# Nanobody Design Against a Bacterial S4 Domain

The target was a bacterial RNA-binding S4 domain-containing protein.

Target sequence: MRLDQYLSKVGLIKRRTLAKEMADSGLIKVDGRRSKPASEVKAGDIISIGGSRPLTIEIKDIPLGNVKKEERESYYRKID

Starting nanobody, numbered sequentially along the chain: QVQLQESGGGLVQAGGSLRLSCAASGRTIDDYDMGWFRQAPGKEREFVAAIDYDGSEIKYVDSVKGRFTISRDNSKNTVYLEMNSLKPEDTAVYYCGAEYPILDVKENVEHYGYWGQGTQVTVSS

Here is the predicted structure of the unmutated complex.
């Protein structure tokens, strides 16, 4: 699944187009490296989001279809 | 980077009104969640009001509901806090915060990474 699609489907970033802009601007890293919005992601990947106030998560699962709002947090684990 | 400057604070009697402004520069606020927070002496900065980046979701702390109104005007790159029926307990330095809309946590002070300098609001009895 594309990075920008994953981030929007699991509710980490509200819109896919915004996730794309943020990735293009260097605000999103996968496994500590700058990513592109079309980058493939998989379970176990570490994603860092944000400029001045980063959020780091581990991908637990890749959704197969639409994600209910109450299920969104089941797809990732926050890393402090 | 986005830079924020609050204005419109001052001294007002209880029951009075003030309108705070948060003028942004450096970047447009179009992509940011915006929030108002306040800090009284000796206390932590606490949530007052927030409006998400497209204006579709607004939140208030219970103690200001019905008295305060947050709004945004992206054409002026400015966010407002209209404060009515002010009480002495509203006395604080008011801060404007901005951040990309990551998660649905706009009421959380830790969500915001860009802050203004603050504007003092003093409500006398």
């Amino acid at each position: 699944m594309r990075l920008d699609q994953y981030l929007s489907k699991v509710g980490l970033i509200k819109r896919r187009t915004l996730a794309k802009e943020m990735a293009d601007s260097g605000l999103i890293k996968v496994d500590g490296r700058r990513s592109k919005p079309a980058s493939e992601v998989k379970a176990g990947d570490i994603i860092s989001i944000g400029g001045s106030r980063p959020l780091t998560i581990e991908i637990k699962d890749i959704p197969l279809g639409n994600v209910k709002k109450e299920e969104r947090e089941s797809y990732y684990r926050k890393i402090d | 980077q986005v830079q924020l400057q609050e204005s419109g604070g001052g001294l007002v009697q209880a029951g009075g009104s003030l309108r705070l402004s948060c003028a942004a520069s450096g970047r447009t606020i179009d992509d940011y969640d915006m929030g108002w927070f306040r800090q009284a002496p000796g206390k932590e900065r606490e949530f007052v009001a927030a409006i998400d980046y497209d204006g579709s979701e607004i939140k208030y702390v219970d103690s200001v509901k019905g008295r305060f109104t947050i709004s945004r005007d992206n054409s002026k790159n400015t966010v407002y806090l209209e404060m009515n029926s002010l009480k002495p307990e509203d006395t604080a330095v008011y801060y404007c915060g901005a951040e990309y809309p990551i998660l649905d946590v706009k009421e959380n002070v830790e969500h915001y990474g860009y802050w203004g300098q603050g504007t003092q609001v003093t409500v006398s009895s």

All structures and binding effects here are model predictions, and experiments might show otherwise.

## CDR3 and the neighboring loops

Round 1 changed Tyr100 to Arg and Glu110 to Lys, both in CDR3. The pair was predicted to impair binding, and the starting nanobody remained the working design. Tyr100 had rested against target Met22 and Leu27, while Glu110 made a backbone hydrogen bond with target Arg53. The variant could not be placed confidently; added positive charge may have suited this basic surface poorly.

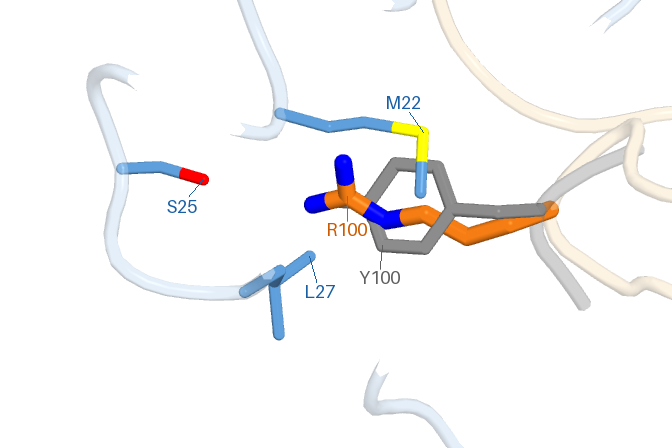
Tyr100 to Arg near target Met22, Ser25 and Leu27, with the old side chain gray, the new one orange and target residues blue. Only one of the repeated predictions is pictured each time, with dashes for its possible hydrogen bonds; the description keeps to bonds found in a majority of the models.

Round 2 made Asp31 to Gly in CDR1 and Gly113 to Thr in CDR3, giving what was predicted to be a far poorer binder. Asp31 had touched target Leu18, close to the like charge of target Glu21, and Gly113 had grazed target Ser52 and Arg53. No reliable pose emerged, but lost packing or new crowding was plausible.

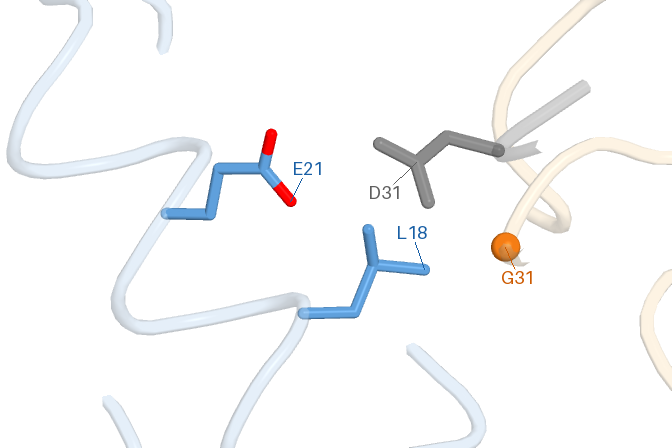
Asp31 to Gly near target Leu18 and Glu21.

Round 3 changed Tyr53 to Asp in CDR2 and Tyr100 to Val in CDR3. This variant was predicted to bind more favorably and became the working design. Tyr53 had lain against target Lys14 and Arg15, hydrogen-bonding to the latter; Asp53 formed salt bridges with both and touched target Leu18. The smaller Val100 kept target Leu27 but exchanged Met22 for Gly50 and Gly51. Either charge pairing or a closer fit could have helped.

Elsewhere, binder Asp31 shifted from target Leu18 to Met22 and Ser25, binder Arg27 reached the target Ser25 backbone, and binder Leu103 lost its packing against target Leu12 and Leu55.

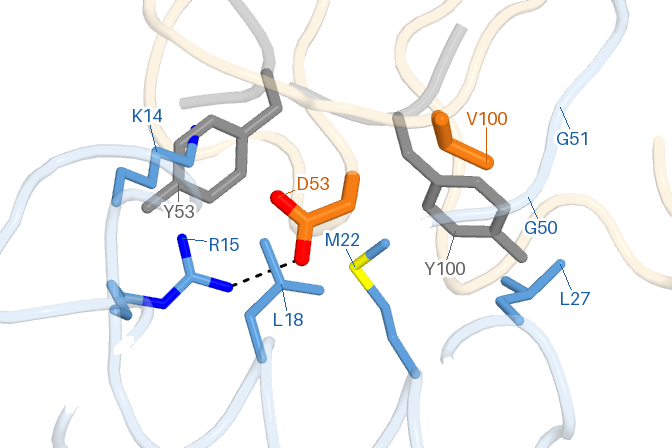
Tyr53 to Asp and Tyr100 to Val among target Lys14, Arg15, Leu18, Met22, Leu27, Gly50 and Gly51.

## The hydrophobic center and its polar rim

Round 4 combined Glu99 to Asp with Pro101 to Gly in CDR3, and the computed effect was strongly unfavorable. Glu99 had hydrogen-bonded to target Ser52, including its backbone, while Pro101 sat against target Leu18 and Met22. The new pose was uncertain, but aspartate may have fallen short, and glycine may have loosened the loop.

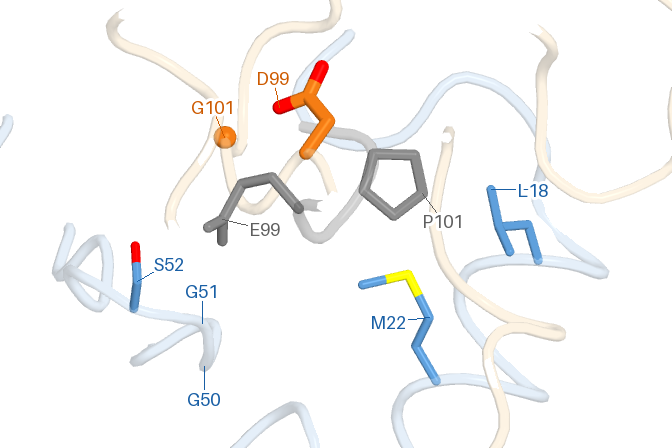
Pro101 to Gly and Glu99 to Asp, overlaid on the earlier pose, near target Leu18, Met22 and Ser52.

Round 5, Asp52 to Tyr in CDR2 with Ile102 to Val in CDR3, was a predicted loser by a wide margin. Asp52 had paired with target Lys14, and Ile102 had nestled against target Ile49 and Leu55. Removing a charge and shortening a hydrophobic side chain could each have contributed, though no dependable structure showed how.

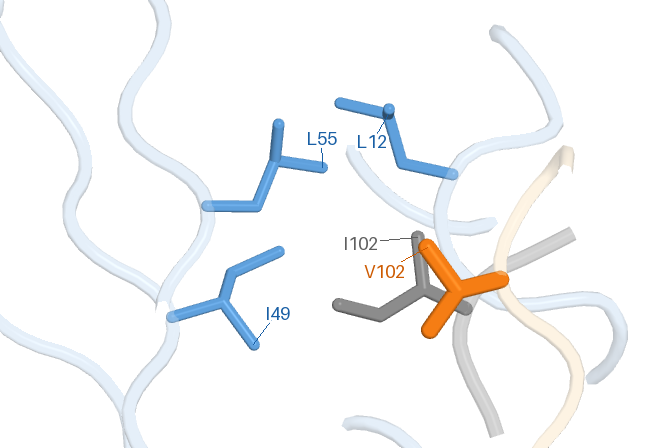
Ile102 to Val near target Leu12, Ile49 and Leu55.

Round 6 introduced Asp31 to Ala and, in CDR2, Asp54 to Glu, which sharply weakened predicted binding. In the working design, Asp31 touched target Met22 and Leu27 and hydrogen-bonded to target Ser25, while Asp54 formed a salt bridge with target Arg15. The complex was left unresolved. Alanine offered little packing surface, and the longer glutamate may have misplaced its charge.

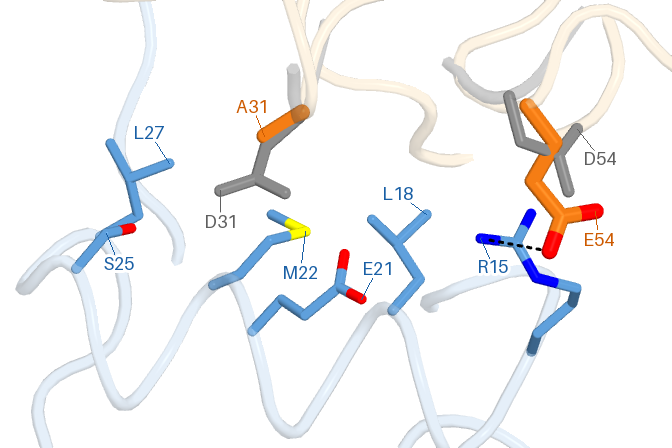
Asp31 to Ala and Asp54 to Glu near target Arg15, Glu21, Met22, Ser25 and Leu27.

Round 7 made Asp31 to Ile, Pro101 to Tyr and Gly113 to Asn, producing what was expected to be a much poorer binder, with no trustworthy pose. Isoleucine gave up the hydrogen bond to target Ser25. Tyrosine might have crowded target Leu18 and Met22, and asparagine added bulk beside target Ser52. No single mutation could be blamed.

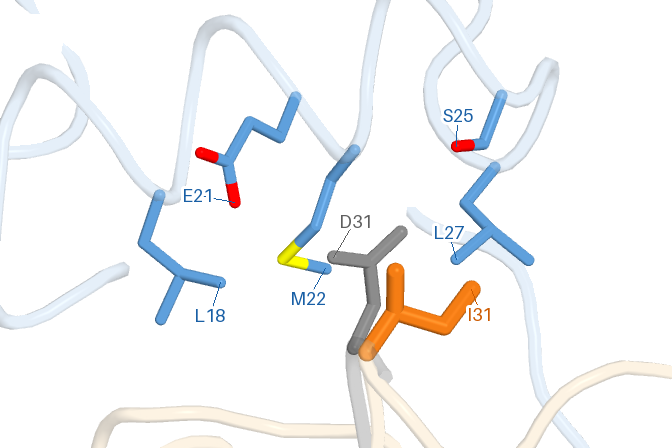
Asp31 to Ile, overlaid on the earlier pose, near target Glu21, Met22, Ser25 and Leu27.

Round 8 changed Pro101 to Gly, Ile102 to Arg and Gly113 to Glu. The variant was predicted to bind far less favorably, and its placement was doubtful. It probably sacrificed the proline's packing on target Leu18 and Met22, while bringing a charge toward the nonpolar target Ile49 and Leu55.

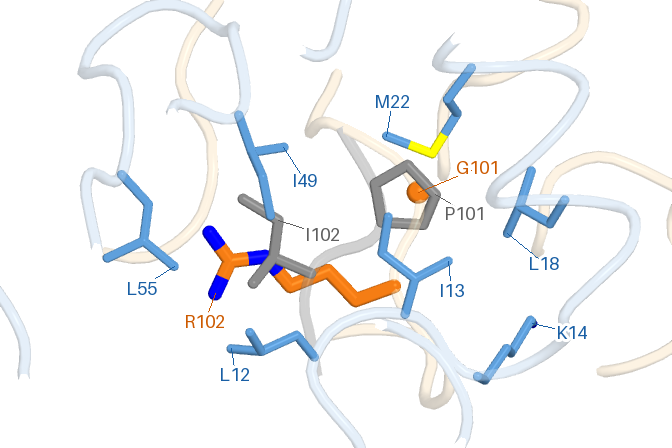
Ile102 to Arg and Pro101 to Gly, overlaid on the earlier pose, near target Leu18, Met22, Ile49 and Leu55.

Round 9 paired Tyr32 to Ser in CDR1 with Leu103 to Met in CDR3, and the modeled effect was very unfavorable. Tyr32 had only brushed target Leu27, and Leu103 had shared a backbone hydrogen bond with target Leu12, which methionine could also make. These contacts did not explain the result, and no convincing pose was found.

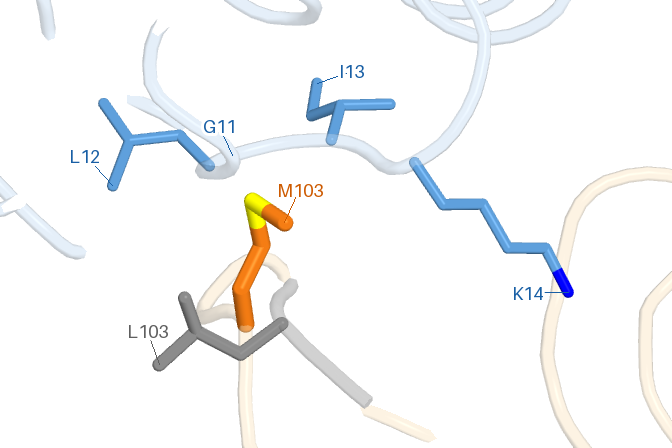
Leu103 to Met, overlaid on the earlier pose, near target Gly11, Leu12, Ile13 and Lys14.

Round 10, Asp31 to Asn with Asp53 to Trp, counted as a heavy predicted loss. Asparagine removed the like charge near target Glu21, but tryptophan could not keep the salt bridges to target Lys14 and Arg15. Its large ring may also have fitted badly, although the binding geometry remained unclear.

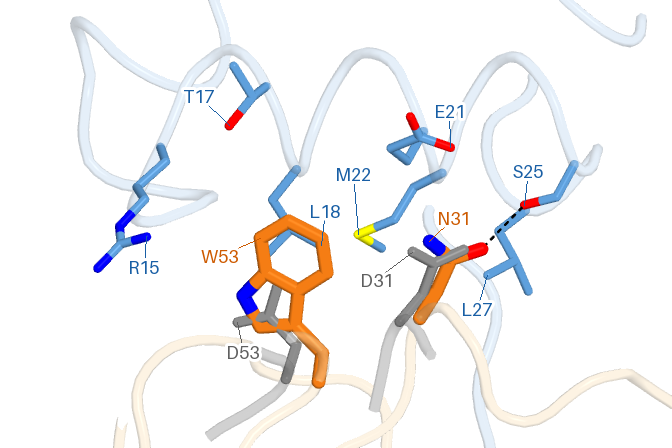
Asp31 to Asn and Asp53 to Trp near target Arg15, Leu18, Glu21, Met22 and Ser25.

Round 11 introduced Asp53 to Tyr, Val100 to His and Ile102 to Arg, greatly impairing computed binding. The model settled on no clear arrangement. Besides giving up the Asp53 salt bridges, the variant put polar groups where Val100 had met target Leu27 and Ile102 had met target Ile49 and Leu55, perhaps spoiling the hydrophobic center.

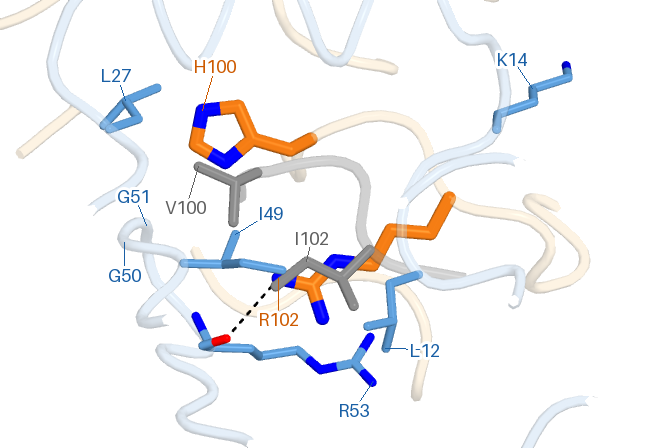
Val100 to His and Ile102 to Arg near target Leu27, Ile49, Gly50 and Gly51.

## CDR1 and the interface edges

Round 12 made Arg27 to Glu and Tyr32 to Glu in CDR1, yielding a variant that was predicted to bind far more weakly and could not be positioned reliably. Binder Arg27 had leaned on target Leu27 and hydrogen-bonded to the target Ser25 backbone. Two new acids near that leucine, and not far from target Glu21, may have been poorly accommodated.

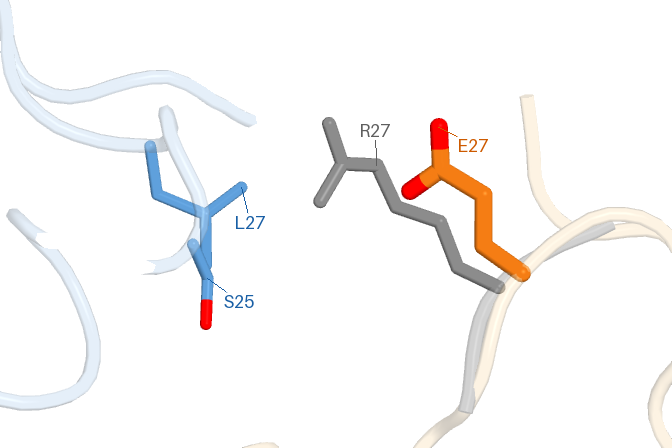
Arg27 to Glu, overlaid on the earlier pose, near target Ser25 and Leu27.

Round 13 changed Arg27 to Ser, Glu57 to Asp in CDR2, and Pro101 to Asp. Modeled binding was much less favorable, with an ambiguous pose. Serine lacked arginine's reach toward target Leu27, and Asp57 may have been too short to keep the salt bridge to target Lys14. Asp101 brought a charge toward hydrophobic target Leu18 and Met22.

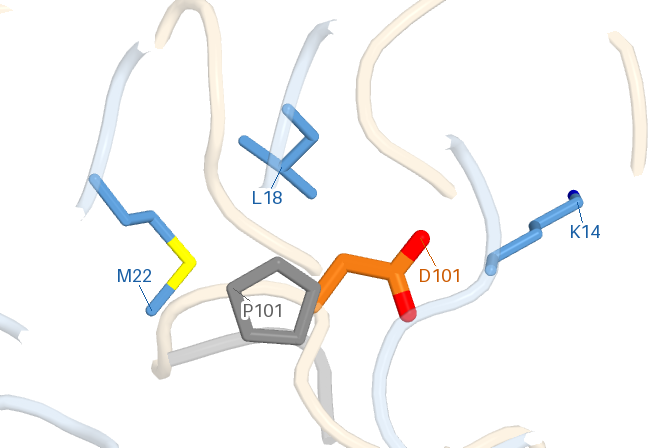
Pro101 to Asp near target Lys14, Leu18 and Met22.

Round 14 combined Tyr32 to Thr with Tyr114 to Arg in CDR3, and the predicted effect was severely unfavorable. Tyr114 had covered target Gly51 and Ser52 and hydrogen-bonded to their backbone. No firm pose was obtained, but flexible arginine may have been a poor substitute for the flat ring.

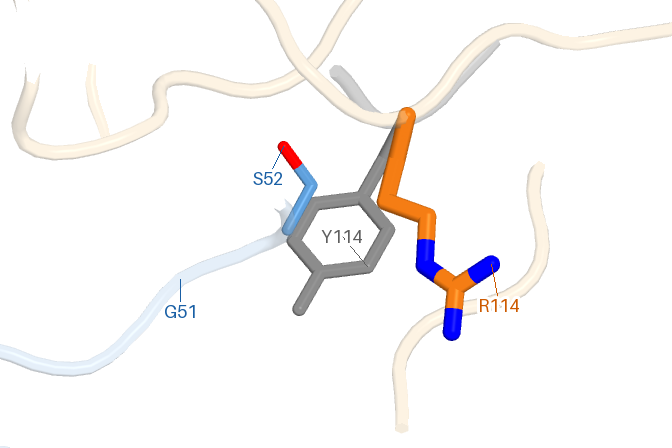
Tyr114 to Arg, overlaid on the earlier pose, near target Gly51 and Ser52.

## The target helix and the adjoining basic loop

Round 15, Asp53 to Tyr with Leu103 to Gly, was a predicted loser against the working design. Tyrosine gave up the salt bridges to target Lys14 and Arg15, and glycine may have loosened the backbone bonded to target Leu12. The uncertain pose left both explanations open.

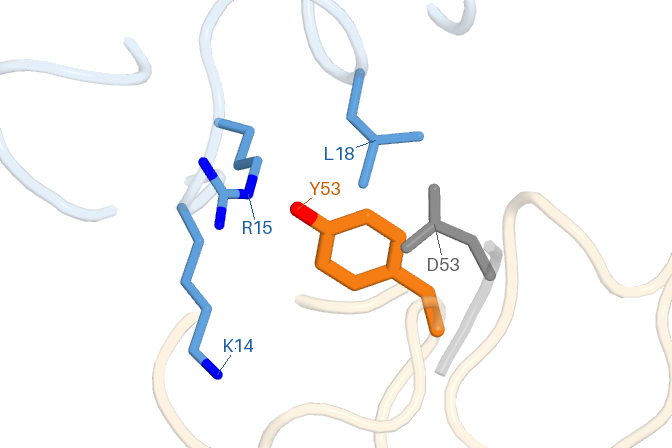
Asp53 to Tyr near target Lys14, Arg15 and Leu18.

Round 16 made Asp31 to Leu, Asp53 to Tyr and Leu103 to Gly. Together they greatly boosted predicted binding and were carried forward. Leu31 gave up the hydrogen bond to target Ser25 but packed against target Glu21, Met22 and Leu27. Tyr53 hydrogen-bonded to target Arg15 and touched target Leu18, Gly103 kept the backbone bond to target Leu12, and binder His111 gained a backbone hydrogen bond with target Arg53.

Only Leu31 distinguished this variant from round 15, so it accounted for the gain in this background. It probably combined relief of charge repulsion with good hydrophobic packing. Gly, Ala, Ile and Asn had also removed that charge, but their size, shape or accompanying mutations may have offset any benefit.

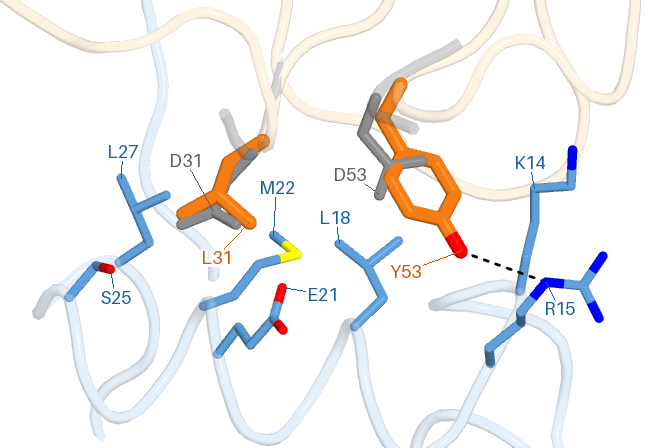
Asp31 to Leu and Asp53 to Tyr among target Lys14, Arg15, Leu18, Glu21, Met22, Ser25 and Leu27.

## What the target favored

The round 16 design was the best overall, predicted to bind far better than the start, with moderate confidence in its interface. Its net mutations were Asp31 to Leu, Tyr100 to Val and Leu103 to Gly.

Final sequence: QVQLQESGGGLVQAGGSLRLSCAASGRTIDLYDMGWFRQAPGKEREFVAAIDYDGSEIKYVDSVKGRFTISRDNSKNTVYLEMNSLKPEDTAVYYCGAEVPIGDVKENVEHYGYWGQGTQVTVSS

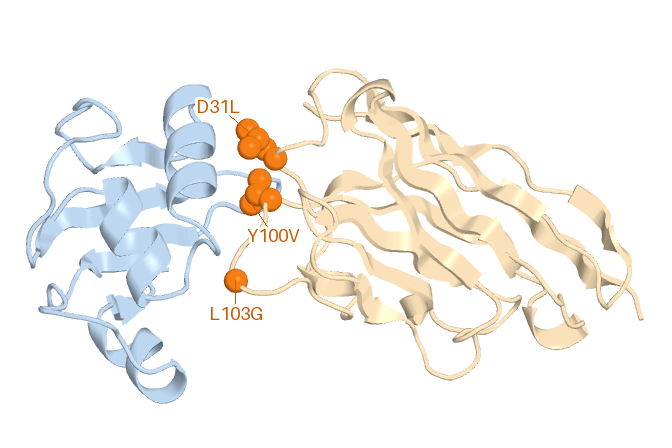
The final complex, with the target pale blue, the binder pale orange and side chains that differ from the start as orange spheres.

The predictions favored a hydrophobic center, with binder Leu31, Val100, Pro101 and Ile102 covering target Leu18, Met22, Leu27, Ile49 and Leu55. Around it, acidic binder residues at 52, 54 and 57 paired with target Lys14 and Arg15, while binder Glu99 and Tyr114 held the target loop at Ser52. Position 53 accommodated Tyr or Asp depending on context, and position 103 could bond through its backbone without a side chain.

Although most mutations were never tested alone, the predictions argued against an acid beside target Glu21, charges at binder positions 100 to 102, and replacing Pro101, Tyr32 or Gly113.